The target is an acetyltransferase from Idiomarina xiamenensis.

Target sequence: MVTTPRDWQIDVVGEPQQSDLEQLRRGLRQYNDEQAGSWPRQELACFVRAEDGRVLGGVYGRITFAWLHVEWLWVGAELRGQGIASDLLKRLEQHAKEHLQASNGYLETASFQALGFYKKQGYQVFGQLDDMPPGHSCYFLKKAL

Starting binder sequence: MSKSKLLIIVIIYKTYDEDGNLIEEHIYEFSRGGIQYDIYIKYDKDGNIIEMTVKAERRKKSQ

All structures and effects on binding are computed, so they are presumably reasonable guesses rather than measurements.

Q: What happens when the starting binder takes Leu6 to Ile, Ile12 to Lys and Asp19 to Gln?

A: Predicted binding is reduced, so the starting design remains the running best. In the binder's first strand, Lys12 keeps the backbone hydrogen bond to target Ala45 but loses isoleucine's packing against target Phe47. Loop positions 6 and 19 only graze the target either way, which makes the lost hydrophobic contact a plausible cause.

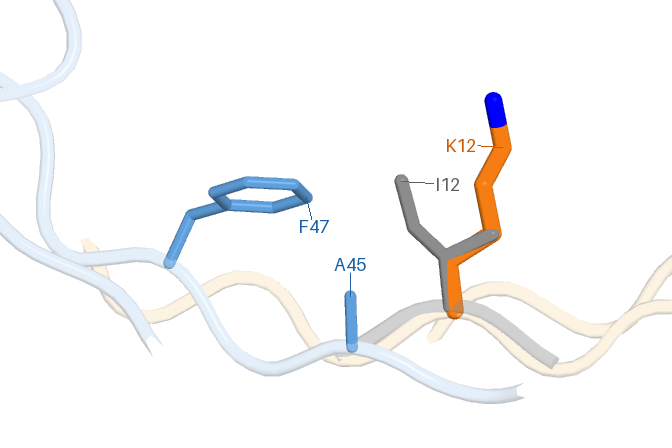
Ile12 to Lys near target Ala45 and Phe47, with the old side chain gray, the new one orange and target residues blue. Each close-up shows one of several predicted models, with close polar atoms joined by dashes; the text goes by what most predictions agree on, which may be fewer bonds.

Q: How does the binder fare with Val10 to Trp, Ile11 to Ser and Tyr13 to Asn?

A: Predicted binding is greatly reduced, and the mutant cannot be placed reliably on the target. Previously, binder Ile11 rested against target Cys46 and His95, and binder Tyr13 against target His95, His99 and Leu100. Smaller polar side chains may cover this patch poorly, though the bulky tryptophan could also interfere.

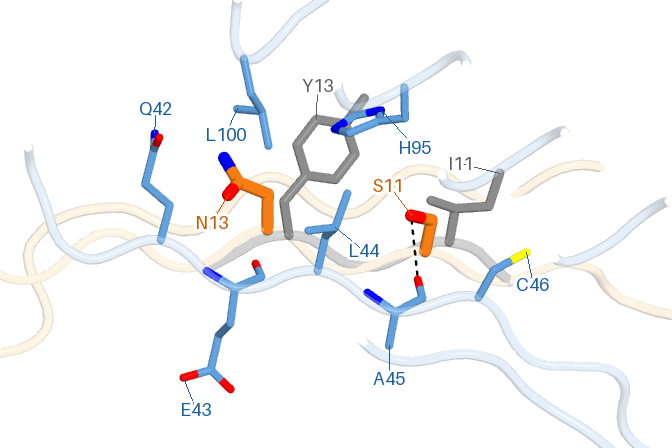
Tyr13 to Asn and Ile11 to Ser, near target Leu44, Cys46, His95 and Leu100.

Q: What about Leu6 to His with Tyr13 to Gln?

A: Predicted binding is improved, and this mutant becomes the running best. Where the binder's loop residue Leu6 only brushed target Glu51, histidine packs against it and forms a hydrogen bond, a natural pairing with a carboxylate. Binder Gln13 makes less packing contact than tyrosine, but still touches target Leu100 and hydrogen bonds to target His95. Either substitution could supply the gain.

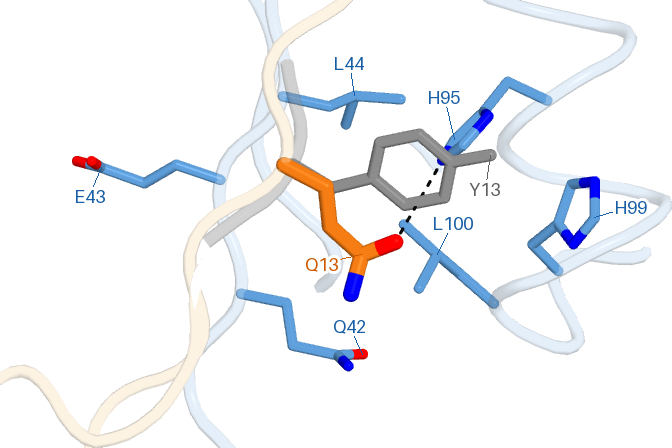
Tyr13 to Gln, near target His95, His99 and Leu100.

Q: What follows from Ile12 to Met, Tyr16 to Leu, Glu18 to Tyr and Asp19 to Arg?

A: These reduce predicted binding and are dropped. Binder Met12 keeps the old contacts, but Leu16 loses tyrosine's packing against target Arg41 and its hydrogen bond to target Glu43. In the following loop, Tyr18 lies against target Arg26 and Arg29, while binder Arg19 brings a positive charge close to that same Arg26. Lost contacts and repulsion may both contribute.

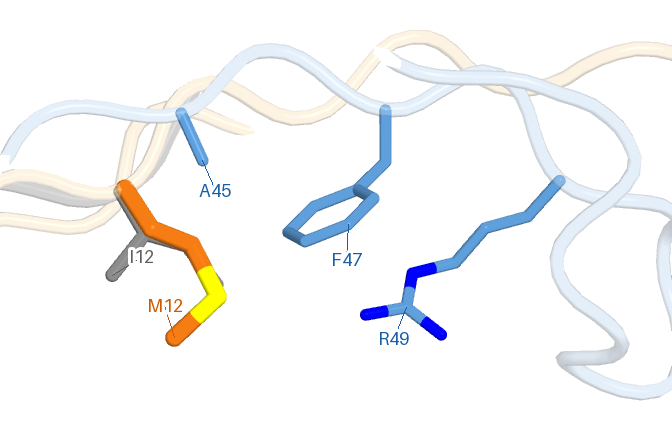
Ile12 to Met, near target Ala45, Phe47 and Arg49.

Q: How do Ile11 to Trp, Lys14 to Pro and Arg32 to Glu affect the binder?

A: Predicted binding is sharply reduced, leaving no dependable bound structure. Proline lacks an amide hydrogen and may disrupt the backbone pairing of position 14 with target Glu43. Tryptophan may crowd target Cys46 and His95, and binder Glu32 reverses the charge that formed a salt bridge with target Glu51.

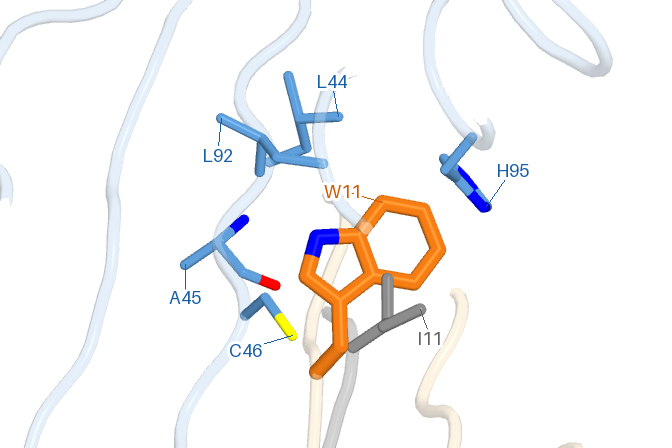
Ile11 to Trp, overlaid on the earlier design's pose, near target Cys46, Leu92 and His95.

Q: What do Met1 to Arg and Leu7 to Met do?

A: They leave predicted binding essentially unchanged, and the running best stays. Binder position 1 has no lasting contact either way. Met7, just ahead of the first strand, keeps leucine's contact with target Val48 and also reaches target Leu56 and Leu79, without evident benefit.

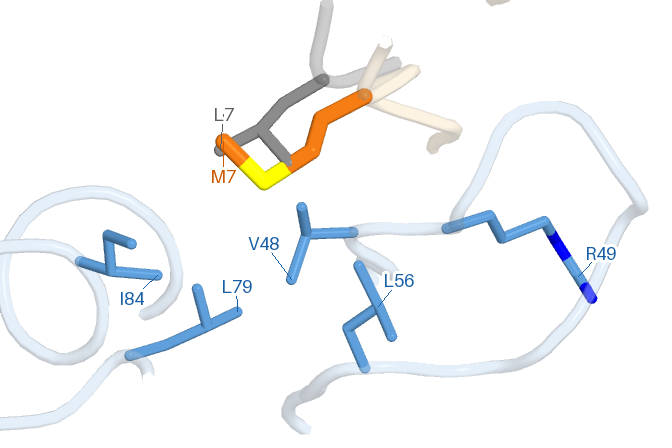
Leu7 to Met, near target Val48, Leu56 and Leu79.

Q: What if the first strand takes Ile11 to Leu, Ile12 to Leu, Gln13 to Asp and Lys14 to Glu?

A: Predicted binding is greatly reduced, and the binder's placement becomes uncertain. The isoleucines had packed against target Cys46, Phe47 and His95, and their beta-branched shape favors a strand more than leucine does. Aspartate is a poor strand former, and binder Glu14 would pair opposite the like-charged target Glu43. Any of these could unsettle the interface.

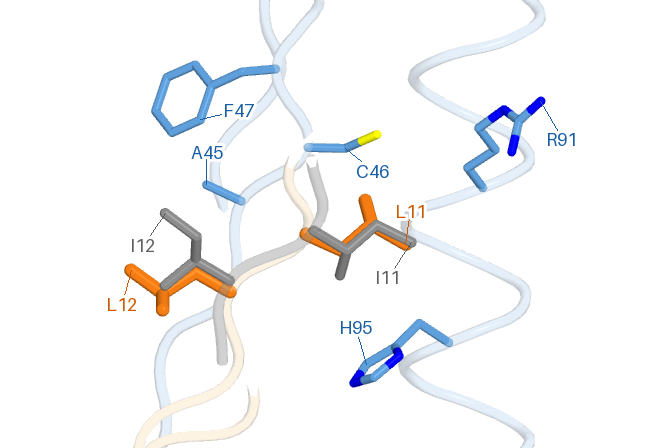
Ile11 to Leu and Ile12 to Leu, overlaid on the earlier design's pose, near target Cys46, Phe47 and His95.

Q: How does a mutant with Met1 to Glu, Ile9 to Met, Val10 to Ile and Gln13 to Arg compare?

A: Its predicted binding is reduced. Binder Met9 adds packing against target Cys46 and Leu88, and binder Ile10 against target Arg49. Arginine keeps glutamine's contacts at position 13, and position 1 remains free. These contacts do not explain the decline.

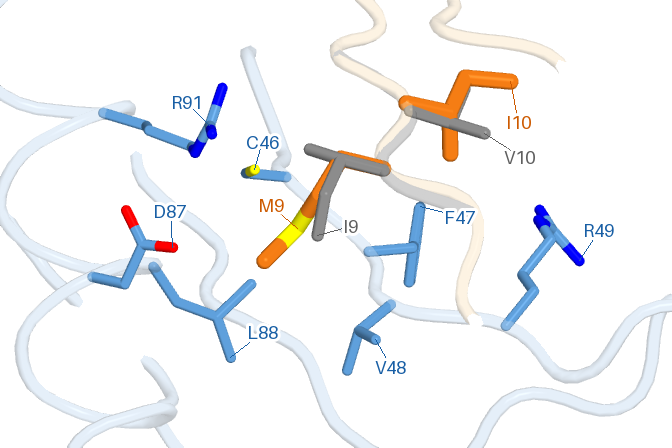
Ile9 to Met and Val10 to Ile, near target Cys46, Val48, Arg49, Leu88 and Arg91.

Q: What comes of His6 to Leu, Val10 to Glu and Arg32 to Gln?

A: Predicted binding is about the same, so none is kept. Binder Glu10 gains a salt bridge to target Arg49, while position 32 loses its own to target Glu51. Binder Leu6 bonds to that glutamate through the backbone instead of the side chain. The gains and losses may cancel.

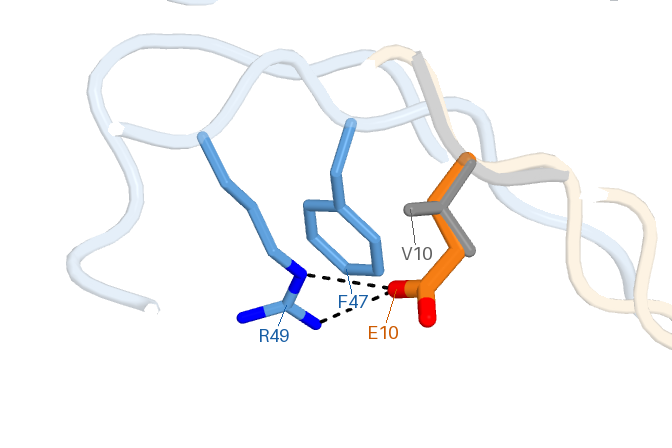
Val10 to Glu, near target Phe47 and Arg49.

Q: What is the effect of Met1 to Leu, His26 to Lys and Arg32 to Pro?

A: Predicted binding is improved, and all three enter the running best. Binder positions 1 and 26 have no persistent target contact before or after, and Pro32 gives up the salt bridge to target Glu51 for a glancing touch. The contacts offer no explanation, though an effect on the binder's own shape is possible.

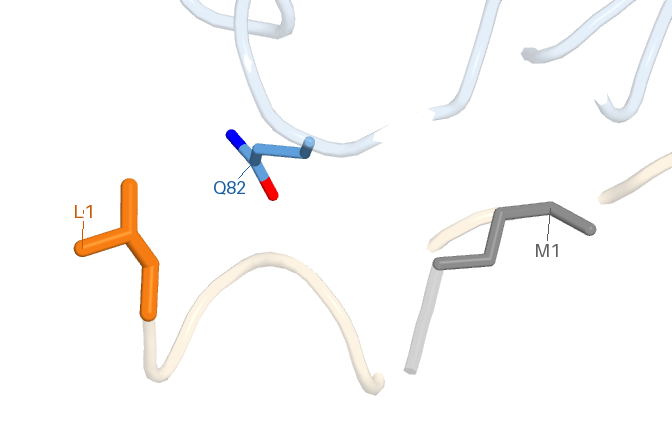
Met1 to Leu near target Gln82, with the old binder overlaid on the new pose.

Q: What about Leu1 to Ile, Lys14 to Gln, Tyr16 to Ser and Glu18 to Asp?

A: With predicted binding roughly unchanged, the running best stands. Binder Ser16 loses tyrosine's side-chain contacts, but positions 14 and 16 keep their backbone bonds to target Glu43 and Arg41. Binder Asp18 adds a backbone hydrogen bond to target Arg29 while staying near the like-charged target Asp33. The tyrosine ring seems dispensable in this combination.

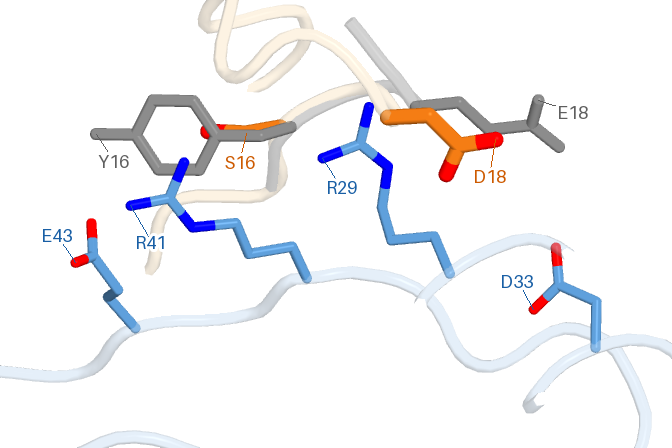
Glu18 to Asp and Tyr16 to Ser, near target Arg29, Asp33, Arg41 and Glu43.

Q: How does the binder respond to His6 to Leu, Gln13 to Tyr, Pro32 to Arg and Lys55 to Arg?

A: Predicted binding is strongly reduced. Binder Leu6 loses histidine's side-chain hydrogen bond and packing with target Glu51, and neither new arginine makes a steady contact. Binder Tyr13 packs broadly, against target Leu44, His95, His99 and Leu100. Three of these substitutions undo ones kept earlier, and their effects cannot be separated.

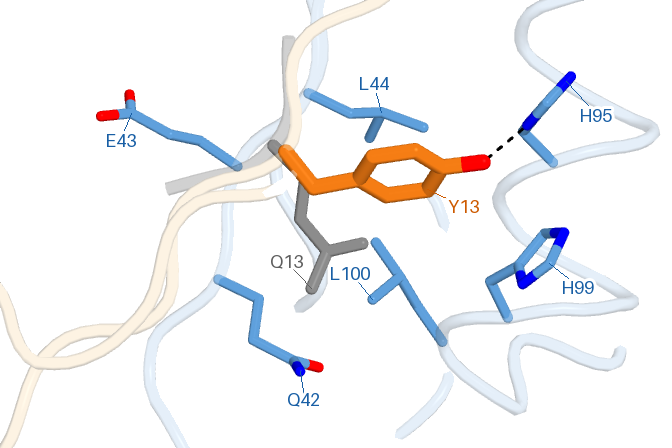
Gln13 to Tyr, near target Leu44, His95, His99 and Leu100.

Q: What happens with Ser4 to Arg, Glu29 to Ile, Ser31 to Met and Met52 to Lys?

A: The mutant has improved predicted binding and becomes the running best. Binder Arg4 just reaches the target loop at Gln82 and Gly83. The other three positions, in the binder's second and fourth strands, make no steady target contact. So little changes at the interface that the benefit may come through the binder's fold.

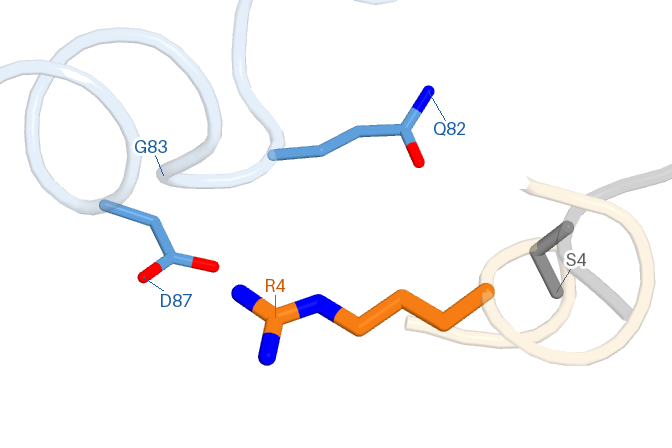
Ser4 to Arg, near target Gln82, Gly83 and Asp87.

Q: What do Val10 to Gln and Gln13 to Tyr do together?

A: They reduce predicted binding. Binder Gln10 gains packing against target Phe47 and a hydrogen bond to target Arg49, and the tyrosine adds packing against target His95 and His99. However, binder Ile9 and Tyr28 lose their packing against target Arg91 and His95, respectively. Local gains may come at the expense of the surrounding fit.

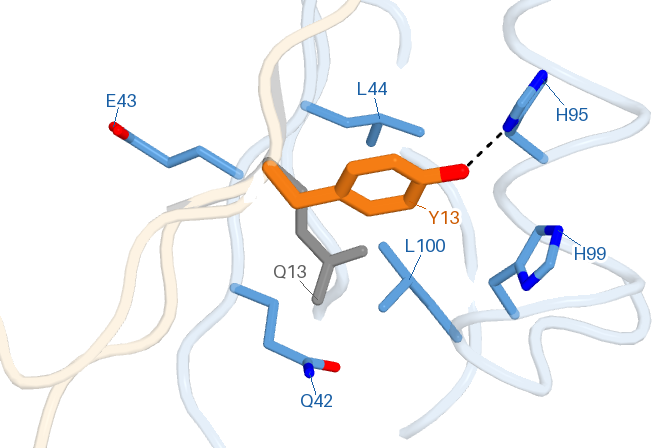
Gln13 to Tyr, near target His95, His99 and Leu100.

Q: How do Arg4 to Tyr and Val10 to Thr fare?

A: Predicted binding is effectively unchanged, and neither is carried forward. Binder Tyr4 lies against target Val48, Ile84 and Asp87, hydrogen bonding to the last, while binder Thr10 adds a hydrogen bond to target Arg49. Why these extra contacts bring no advantage is unclear.

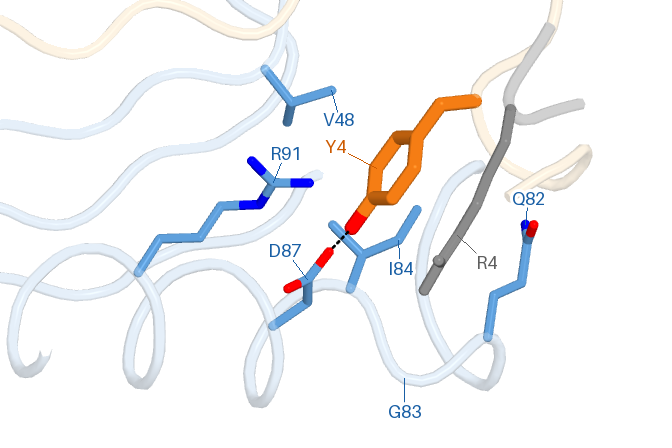
Arg4 to Tyr, near target Val48, Ile84 and Asp87.

Q: What results from Ile12 to Phe with Pro32 to Arg?

A: The result is reduced predicted binding. Binder Phe12 retains the backbone bond to target Ala45 and the packing against target Phe47, while binder Arg32 only skims target Glu51. With similar contacts, the cost may lie in losing a beta-branched strand residue or a loop-stiffening proline.

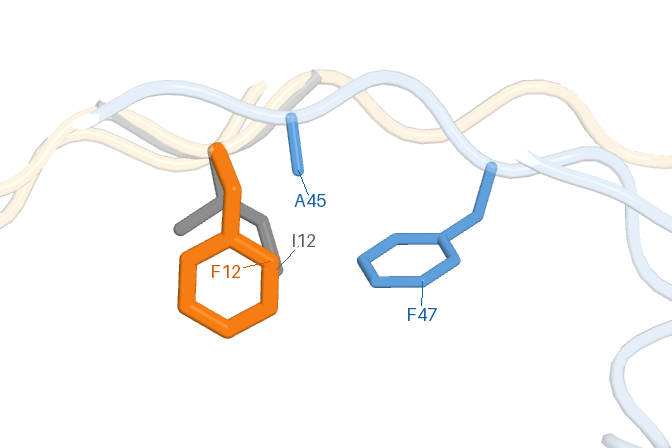
Ile12 to Phe, near target Ala45 and Phe47.

Q: What if the binder takes Leu7 to Lys and Lys14 to Val?

A: Predicted binding is reduced. Binder Lys7 still touches target Val48, and binder Val14 keeps the backbone bond to target Glu43. The contacts show no clear cause, but placing a charge beside a hydrophobic residue, or removing a positive one near a glutamate, could be unfavorable.

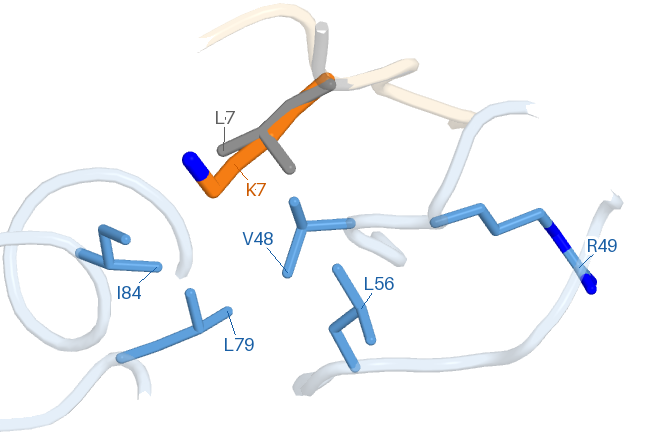
Leu7 to Lys, near target Val48, Leu56, Leu79 and Ile84.

Q: What is the outcome of Ile8 to Val, Val10 to Leu and Ile11 to Phe?

A: This mutant shows reduced predicted binding. The backbone bonds at positions 8 and 10 survive, binder Leu10 adds packing against target Phe47, and binder Phe11 extends to target Leu44 and Leu92. Meanwhile, binder Ile12 stops packing against target Phe47, and binder Tyr28 against target His95. The larger side chains may displace their neighbors.

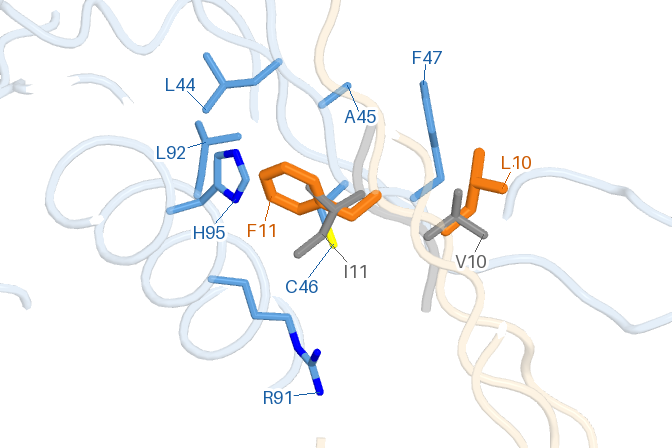
Ile11 to Phe and Val10 to Leu, near target Leu44, Cys46, Phe47, Leu92 and His95.

Q: How do Arg4 to Ser, His6 to Leu, Gln13 to Tyr and Thr15 to Ile compare with the running best?

A: Predicted binding is greatly reduced. Binder Ile15 still packs against target Gln42 but lacks the hydroxyl that hydrogen bonded to it. Binder Ser4 loses a faint loop contact, and binder Leu6 rests against target Glu51. Tyrosine again packs broadly at position 13, while binder Tyr28 loses its contact with target His95. Several losses may add up.

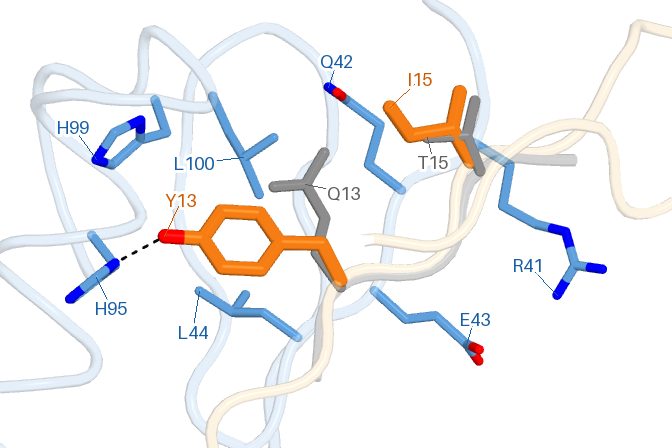
Gln13 to Tyr and Thr15 to Ile, near target Gln42, His95, His99 and Leu100.

The best design overall carries Met1 to Leu, Ser4 to Arg, Leu6 to His, Tyr13 to Gln, His26 to Lys, Glu29 to Ile, Ser31 to Met, Arg32 to Pro and Met52 to Lys. Its predicted binding is greatly improved over the start, and its interface is modelled with confidence.

Final binder sequence: LSKRKHLIIVIIQKTYDEDGNLIEEKIYIFMPGGIQYDIYIKYDKDGNIIEKTVKAERRKKSQ

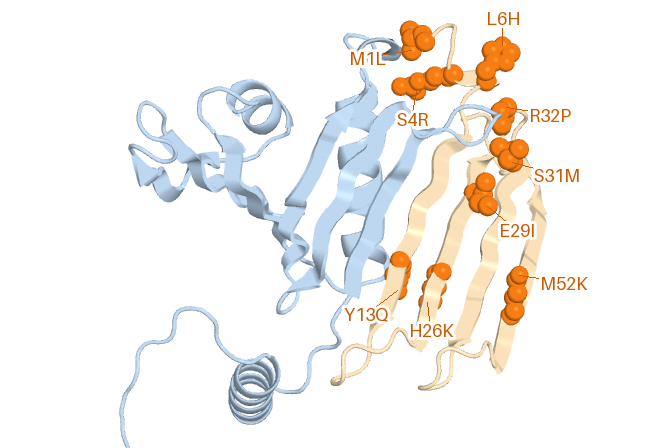
The final complex, with the target pale blue, the binder pale orange and side chains that differ from the start as orange spheres.

Against this target, the predictions favor a binder strand whose positions 8, 10, 12, 14 and 16 pair through the backbone with target Arg49, Phe47, Ala45, Glu43 and Arg41. They favor medium-sized hydrophobic side chains along it: leucine or methionine at 7 against target Val48, and isoleucine at 9, 11 and 12 against target Val48, Cys46 and Phe47. Binder Tyr28 adds packing against target His95 from the second strand.

The preferred polar residues are glutamine at 13 and threonine at 15, which hydrogen bond to target His95 and Gln42. Histidine at 6 and proline at 32 also accompany improved predictions, though no substitution is tested alone.

The predictions disfavor mutants that put proline in the pairing strand, charge at 7 or 12, aromatic bulk at 11 or 12, or tyrosine back at 13. Extra contacts alone do not reliably improve predicted binding, so preserving the strand pairing and its surrounding packing appears to matter more.